# Side-chain swaps in a minibinder for 5-carboxymethyl-2-hydroxymuconate isomerase

The target is 5-carboxymethyl-2-hydroxymuconate isomerase from Burkholderiales.

Target sequence: MPHIVVEYTPNLGHLPFQDMLAAVTRRLAASPEIGDEADLKARVLRAEAFRVGLADEGRGFIHVTLRILAGRSPQAKKDLSQRVLAGMREHMPSLPAALTAYLSVEVVDMDRESYGKVRLG

Starting binder sequence: DPLARNEREFFATIKRLRDDYFGEIRRYGLAGDPEGRQRATAAYYAAAEQAIQDFEREEARLRREERRRNQ

Predicted structure:
């Protein structure tokens, strides 16, 4: 039941996020750890306010959280994390020289016992 | 729509590769053949990566062709 949450700083709002999400979901769907490609649910959220360290300007970030049901090995989680990173980079354009941006990915386990899913249509 | 067809072909390719892979993994598991399992796993990852690259190459080609038509 993988959920992909992309958070970005507004100075990166021009990035082709739909293409990036499509690439991420393709790479995840190719993993044996993903049972059903339709379970992959991805979204992008804009940070309304942000700060990167001590800089007043010229920095931005994208942070991707992959939430998956618990029980996978560390190696499996690393592979999934690398797939997310690769998908986000596939369509990454060149950035202005004045902008430094950081891309990070983390994998977070979801509680199996409490997770619920129902199809609505 | 050529872009939608490219996506459908990718999903069909991945489905076929996954079905074949899990079938092979079951057979090697029943035969007690861990080396065969390892080879099948490596082959699957290589084939799946190639499918991703083929999809991206064709997507780029189709988008370039679309831009020319809209000039």
């Amino acid at each position: 039941m993988p959920h992909i949450v992309v958070e970005y700083t507004p100075n990166l709002g021009h990035l082709p996020f739909q293409d990036m999400l499509a690439a991420v979901t393709r790479r995840l769907a190719a993993s044996p750890e993903i049972g059903d490609e339709a379970d992959l649910k991805a979204r992008v959220l804009r940070a309304e306010a942000f700060r990167v360290g001590l800089a007043d300007e010229g920095r931005g970030f994208i942070h991707v959280t992959l939430r998956i049901l618990a029980g996978r090995s560390p190696q499996a989680k690393k592979d999934l994390s690398q797939r997310v990173l690769a998908g986000m980079r596939e369509h990454m354009p060149s950035l202005p020289a004045a902008l430094t941006a950081y891309l990070s990915v983390e994998v977070v386990d979801m509680d199996r016992e409490s997770y619920g899913k129902v199809r609505l249509g | 729509d050529p872009l939608a067809r490219n996506e459908r072909e990718f999903f069909a390719t991945i489905k076929r590769l996954r079905d074949d892979y899990f079938g092979e993994i079951r057979r090697y598991g029943l035969a007690g053949d861990p080396e065969g399992r390892q080879r099948a796993t490596a082959a699957y990852y290589a084939a799946a990566e190639q499918a991703i690259q083929d999809f991206e190459r064709e997507e780029a080609r189709l988008r370039r062709e679309e831009r020319r038509r809209n000039q």

Every structure and outcome here comes from computational prediction, with no affinity measured.

## Phe10 to Tyr

Q: Phe10, in the binder's first helix, packs against target Arg26. What happens when it becomes Tyr?

A: The modelled interface improves, and this candidate becomes the current lead. Tyr10 keeps the packing and adds a hydrogen bond to the backbone of target Arg26. The likely benefit is the hydroxyl, which supplies a polar contact while preserving the ring.

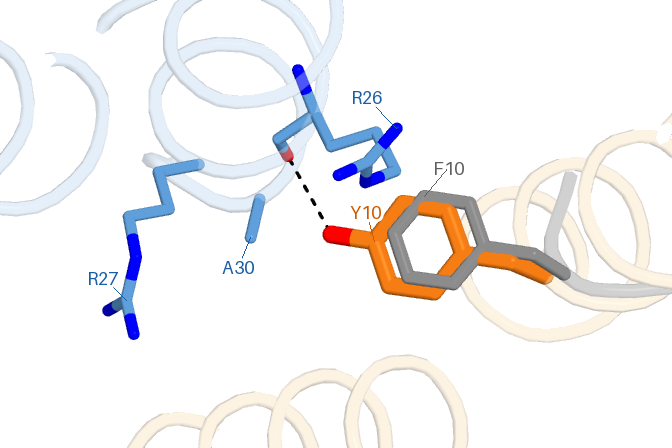
Binder Phe10 to Tyr beside target Arg26, Arg27 and Ala30, with the old side chain gray, the new one orange and target residues blue. The close-ups each come from a single predicted structure, whose polar contacts are dashed; some don't hold up in repeat predictions, and the text doesn't count them.

## Arg18 to Lys

Q: Arg18, in the binder's first helix, hydrogen-bonds to the backbone of target loop residues Ser31, Ile34 and Gly35. How does Lys compare?

A: The swap is predicted to strengthen binding greatly and joins Tyr10 in the current lead. Lys18 bonds to the backbone of target Ala29, Ser31 and Ile34. Elsewhere, binder Ile52 gains packing on target Ala30, while binder Tyr21 leaves target Pro32. The compact ammonium group probably fits among the carbonyls at this helix end better than arginine's broad guanidinium.

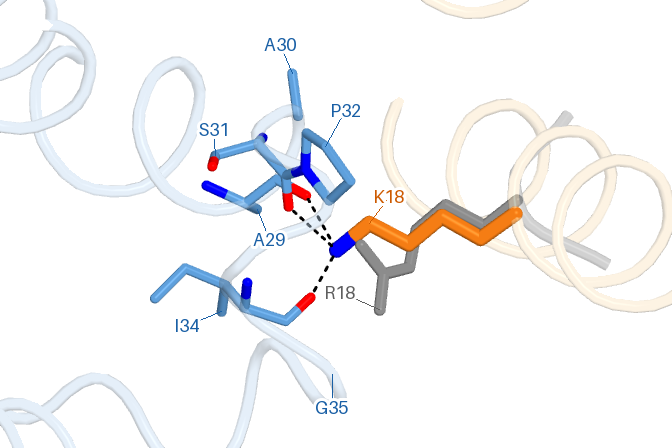
Binder Arg18 to Lys, with target Ala29, Ser31, Ile34 and Gly35.

## Ala48 to Asp

Q: Ala48, in the binder's second helix, only grazes target Ala30. What does Asp do here?

A: The modelled interface deteriorates sharply, so Ala48 stays. This candidate cannot be placed reliably on the target, leaving its contacts unknown. A plausible cause is the cost of burying a larger, charged group next to a nonpolar methyl.

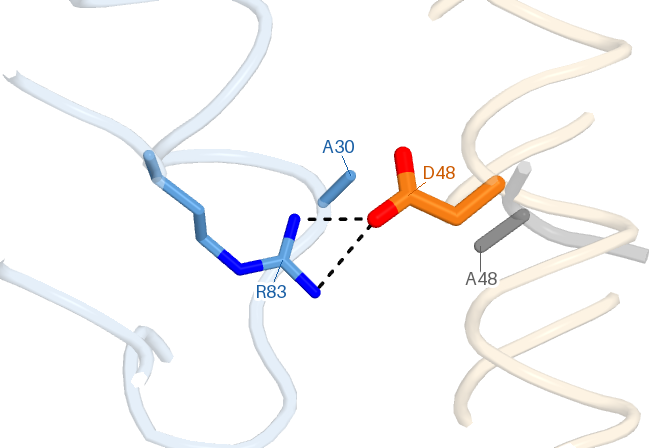
Binder Ala48 to Asp, with target Ala30 and Arg83.

## Ile14 to Met

Q: Ile14, in the binder's first helix, rests against target Ala30. What follows from a swap to Met?

A: Predicted binding weakens, and the current lead keeps Ile14. Met14 still meets target Ala30, and binder Tyr21 regains target Pro32, but binder Phe11 loses its packing on target Arg26 and Ala29. The longer, more flexible side chain may shift how this helix sits.

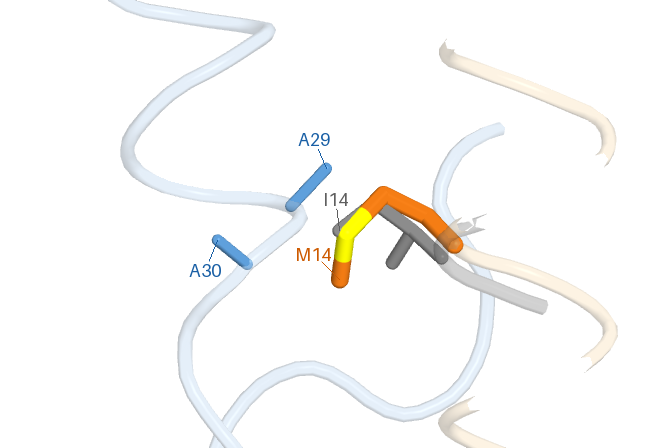
Binder Ile14 to Met, with target Ala29 and Ala30.

## Phe55 to Arg

Q: Phe55, in the binder's second helix, lies against target Arg26. How does a candidate with Arg fare?

A: It is predicted to bind much more weakly and is set aside. Arg55 keeps the packing and forms a salt bridge with target Glu90, but brings positive charge close to target Arg26. Binder Phe11 also loses target Arg26, and the bridge from binder Arg63 to target Asp19 disappears. Repulsion and these losses probably outweigh the new ion pair.

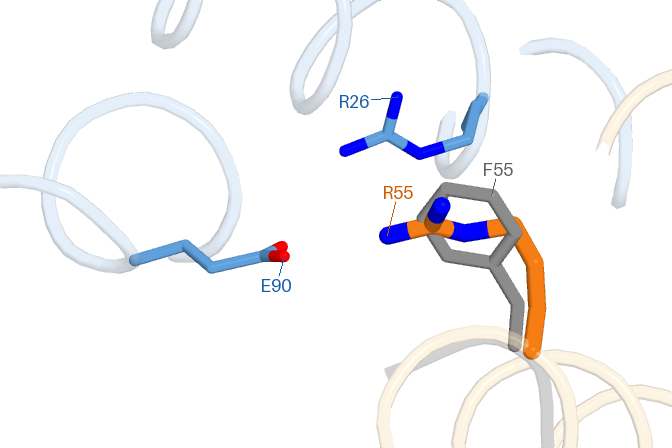
Binder Phe55 to Arg, with target Arg26 and Glu90.

## Phe11 to Leu

Q: Phe11, in the binder's first helix, packs against target Arg26, Ala29 and Glu37. What is the effect of Leu?

A: The modelled interface deteriorates, and Phe11 is retained. Leu11 contacts only target Glu37. Although leucine is also hydrophobic, it seems to lack the reach and flat face needed to cover the whole patch.

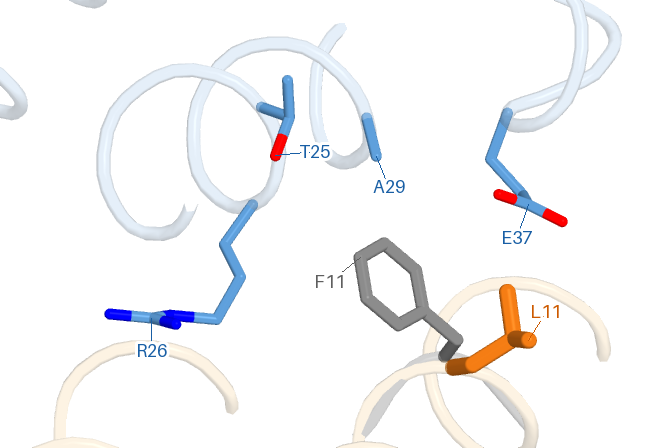
Binder Phe11 to Leu, with target Thr25, Arg26, Ala29 and Glu37.

## Lys18 to Trp

Q: Binder Lys18 donates hydrogen bonds to the backbone of target Ala29, Ser31 and Ile34. What happens with Trp in its place?

A: A large loss of binding is predicted, so Lys18 remains. The modelling finds no dependable arrangement of the two proteins. A rigid, uncharged indole is probably too bulky for this site and cannot serve a cluster of carbonyls as an ammonium group can.

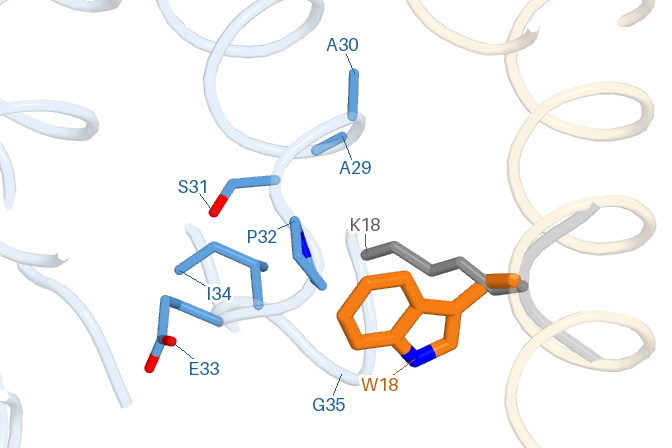
Binder Lys18 to Trp, laid onto the earlier design's pose, with target Ala29 through Gly35.

## Phe11 to Ile

Q: The ring of binder Phe11 spans target Arg26, Ala29 and Glu37. How does Ile perform there?

A: This swap is predicted to weaken binding and is not kept. Like leucine, Ile11 touches only target Glu37, and binder Glu7 also loses its salt bridge to target Arg26. Both aliphatic replacements suggest that the ring's size and shape matter beyond hydrophobicity alone.

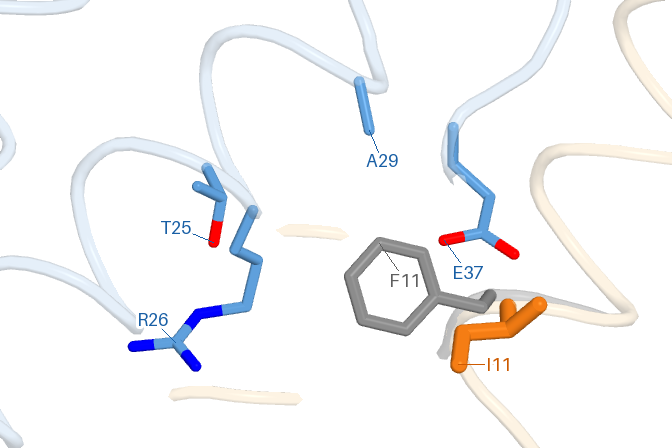
Binder Phe11 to Ile, with target Thr25, Arg26, Ala29 and Glu37.

## Lys18 to Tyr

Q: Binder Lys18 engages the target backbone at Ala29, Ser31 and Ile34. What does a swap to Tyr bring?

A: The modelled interface deteriorates severely, and the current lead is unchanged. As with tryptophan, the binder's position on the target becomes uncertain. Tyrosine can donate a hydrogen bond, but a neutral hydroxyl on a stiff ring is probably a poor substitute for a flexible, charged tip.

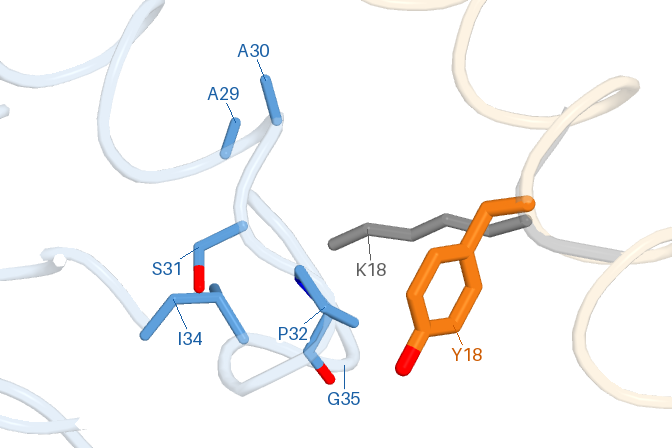
Binder Lys18 to Tyr, laid onto the earlier design's pose, with target Ala29, Ser31, Ile34 and Gly35.

## Arg63 to Glu

Q: Arg63, far along the binder's second helix, forms a salt bridge with target Asp19. What if its charge is reversed with Glu?

A: Binding is expected to weaken, so Arg63 stays. Glu63 makes no lasting contact with the target. An acid cannot pair with another acid, and the lost bridge is the likely cost.

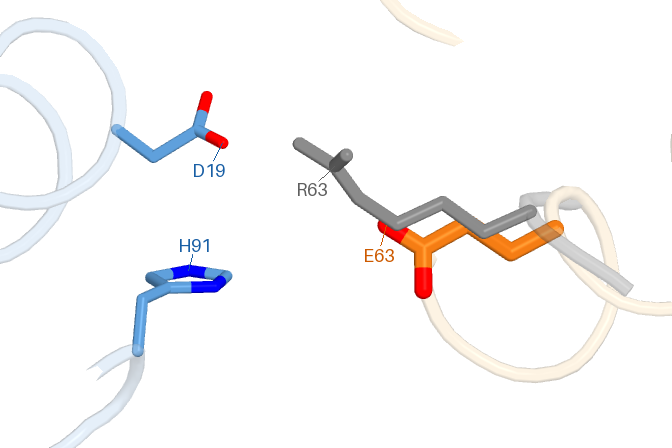
Binder Arg63 to Glu, with target Asp19 and His91.

## Ile52 to Val

Q: Ile52, in the binder's second helix, packs against target Ala30. How does Val change things?

A: The modelled interface deteriorates, and Ile52 is kept. Val52 sits against target Arg27 instead of Ala30. The change of partner does not clearly explain the result, though valine, one carbon smaller, may fill the space less well.

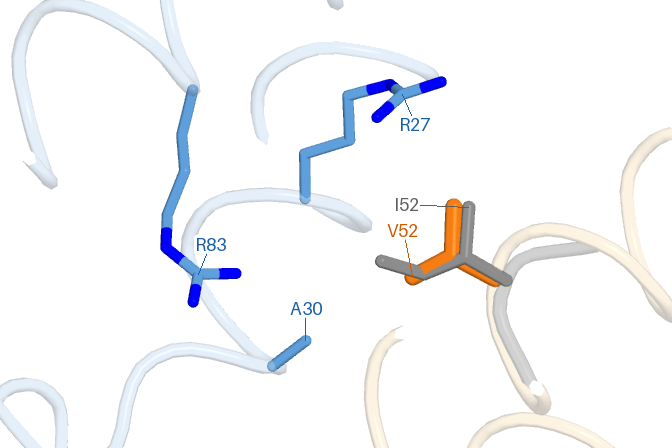
Binder Ile52 to Val, with target Arg27, Ala30 and Arg83.

## Glu7 to Asp

Q: Glu7, early in the binder's first helix, makes a salt bridge with target Arg26. What results from Asp?

A: Weaker binding is predicted, and the current lead keeps Glu7. Asp7 hardly reaches target Arg26. Binder Phe11 loses target Arg26 and Ala29, although binder Tyr21 regains target Pro32. The charge is the same, so the shorter reach is the probable problem.

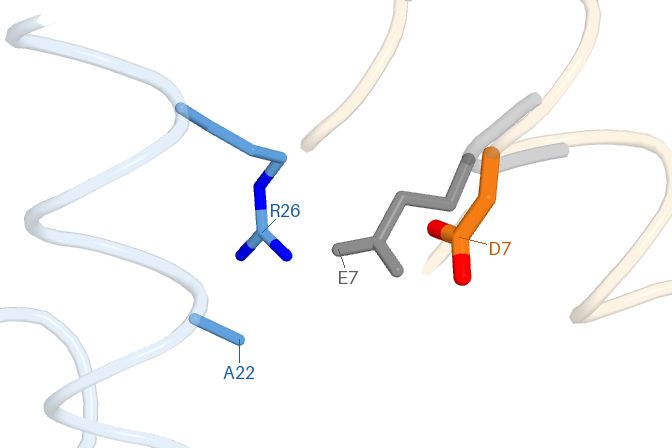
Binder Glu7 to Asp, with target Ala22 and Arg26.

## Glu56 to Lys

Q: Glu56, in the binder's second helix, forms a salt bridge with target Arg27 and packs against the similarly charged target Glu90. What does Lys do?

A: The modelled interface improves, and Lys56 joins Tyr10 and Lys18 in the current lead. It still packs on target Glu90 but now has a like charge nearby in target Arg27, and binder Ile52 loses target Ala30. These contacts do not readily explain the gain. Positive charge beside target Glu90 may be worth more than the lost bridge, although no new salt bridge appears.

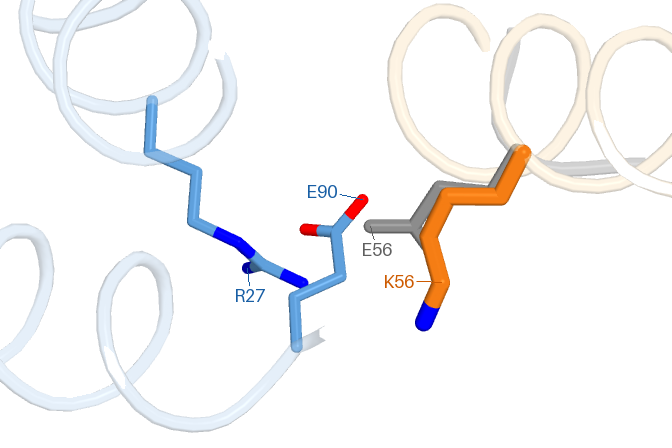
Binder Glu56 to Lys, with target Arg27 and Glu90.

## Tyr10 to Asp

Q: Binder Tyr10 packs on target Arg26 and hydrogen-bonds to its backbone. How does Asp compare?

A: This candidate is predicted to weaken binding substantially, so Tyr10 remains. Asp10 still touches target Arg26, but with neither the hydrogen bond nor a salt bridge, and binder Phe11 loses target Arg26 and Ala29. The position appears to need a ring's bulk and reach more than an opposite charge.

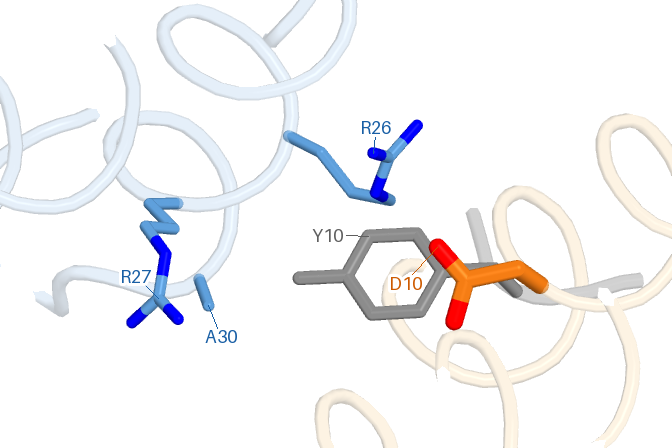
Binder Tyr10 to Asp, with target Arg26, Arg27 and Ala30.

## Lys56 to Phe

Q: Binder Lys56 lies against target Glu90, close to the positive charge of target Arg27. What happens with Phe?

A: The modelled interface deteriorates markedly, and Lys56 stays. Phe56 packs on target Glu90 and binder Ile52 regains target Ala30, but binder Phe11 loses target Arg26 and Ala29. Removing charge repulsion is evidently not enough. Both lysine and glutamate fare better here, suggesting that this charged neighborhood prefers a flexible, polar side chain.

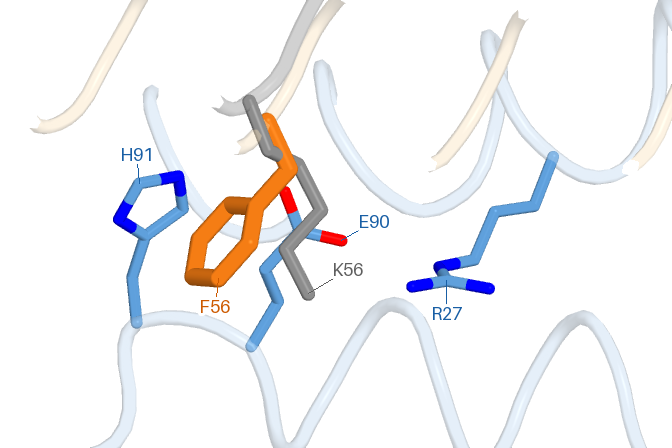
Binder Lys56 to Phe, with target Arg27, Glu90 and His91.

## Lys18 to Arg

Q: Binder Lys18 bonds to the backbone of target Ala29, Ser31 and Ile34. What does restoring Arg do now that the binder carries Lys56?

A: Predicted binding weakens, and Lys18 is retained. Arg18 again bonds to the backbone of target Ser31, Ile34 and Gly35, missing Ala29, and binder Phe11 also loses its contact with target Ala29. Lysine is thus favored in both backgrounds, probably because its smaller tip fits closer to the end of the target helix.

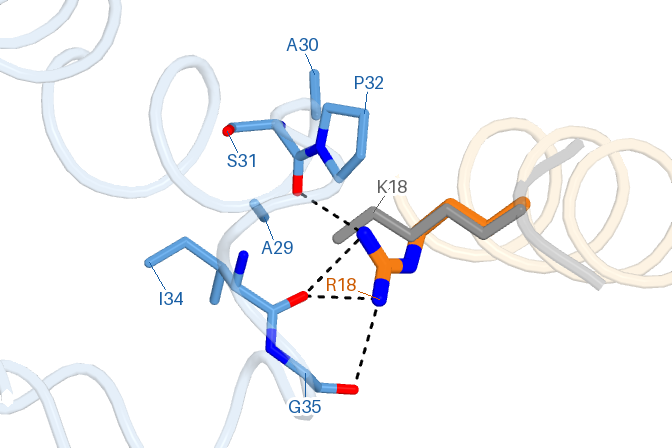
Binder Lys18 to Arg, with target Ala29, Ser31, Ile34 and Gly35.

## Phe55 to Gln

Q: Binder Phe55 packs against target Arg26. What is the effect of Gln?

A: The modelled interface is about as good as before, and the current lead keeps Phe55. Gln55 preserves the packing and adds a hydrogen bond to target Arg26, while binder Ile52 shifts from target Arg27 to Ala30. The polar contact may offset the loss of the ring. This suggests that arginine's earlier penalty here came from its charge more than from the missing aromatic surface.

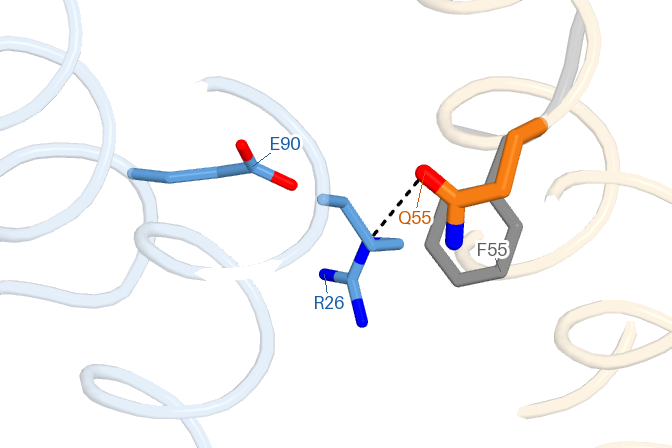
Binder Phe55 to Gln, with target Arg26 and Glu90.

## The resulting design

The best design overall carries Phe10 to Tyr, Arg18 to Lys and Glu56 to Lys. Its interface is confidently modelled, and it is predicted to bind much more strongly than the starting binder.

Final binder sequence: DPLARNEREYFATIKRLKDDYFGEIRRYGLAGDPEGRQRATAAYYAAAEQAIQDFKREEARLRREERRRNQ

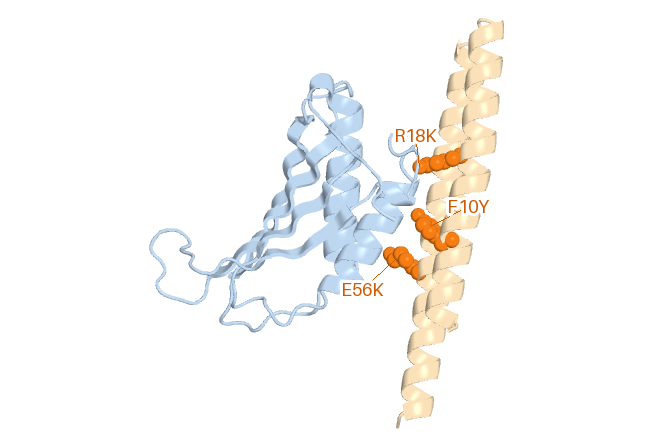
The whole final complex, with the target pale blue, the binder pale orange and the side chains that differ from the start as orange spheres.

## What this target wants from a binder

The predictions favor surrounding target Arg26 with a long acid at binder position 7, tyrosine at 10 and phenylalanine at 11, whose ring also covers target Thr25, Ala29 and Glu37 in the final model. Binder position 55 accepts phenylalanine or neutral glutamine.

At binder position 18, they favor lysine, which engages the backbone where the target helix turns into a loop. Around target Ala30 and Arg27, they favor isoleucine at binder positions 14 and 52 and a small alanine at 48. Lysine is preferred at binder position 56, beside target Glu90, and arginine at 63, opposite target Asp19.

The final model also has binder Tyr44 and Tyr45 against target Pro32, with hydrogen bonds from binder Tyr44 to the target Ala30 backbone and from binder Glu59 to target His91. No swap tests these positions.

On the binder, the predictions argue most strongly against aromatic rings at 18 or 56, aspartate at 10 or 48, and arginine at 55. They also disfavor smaller side chains at 7, 11 and 52, methionine at 14 and an acid at 63.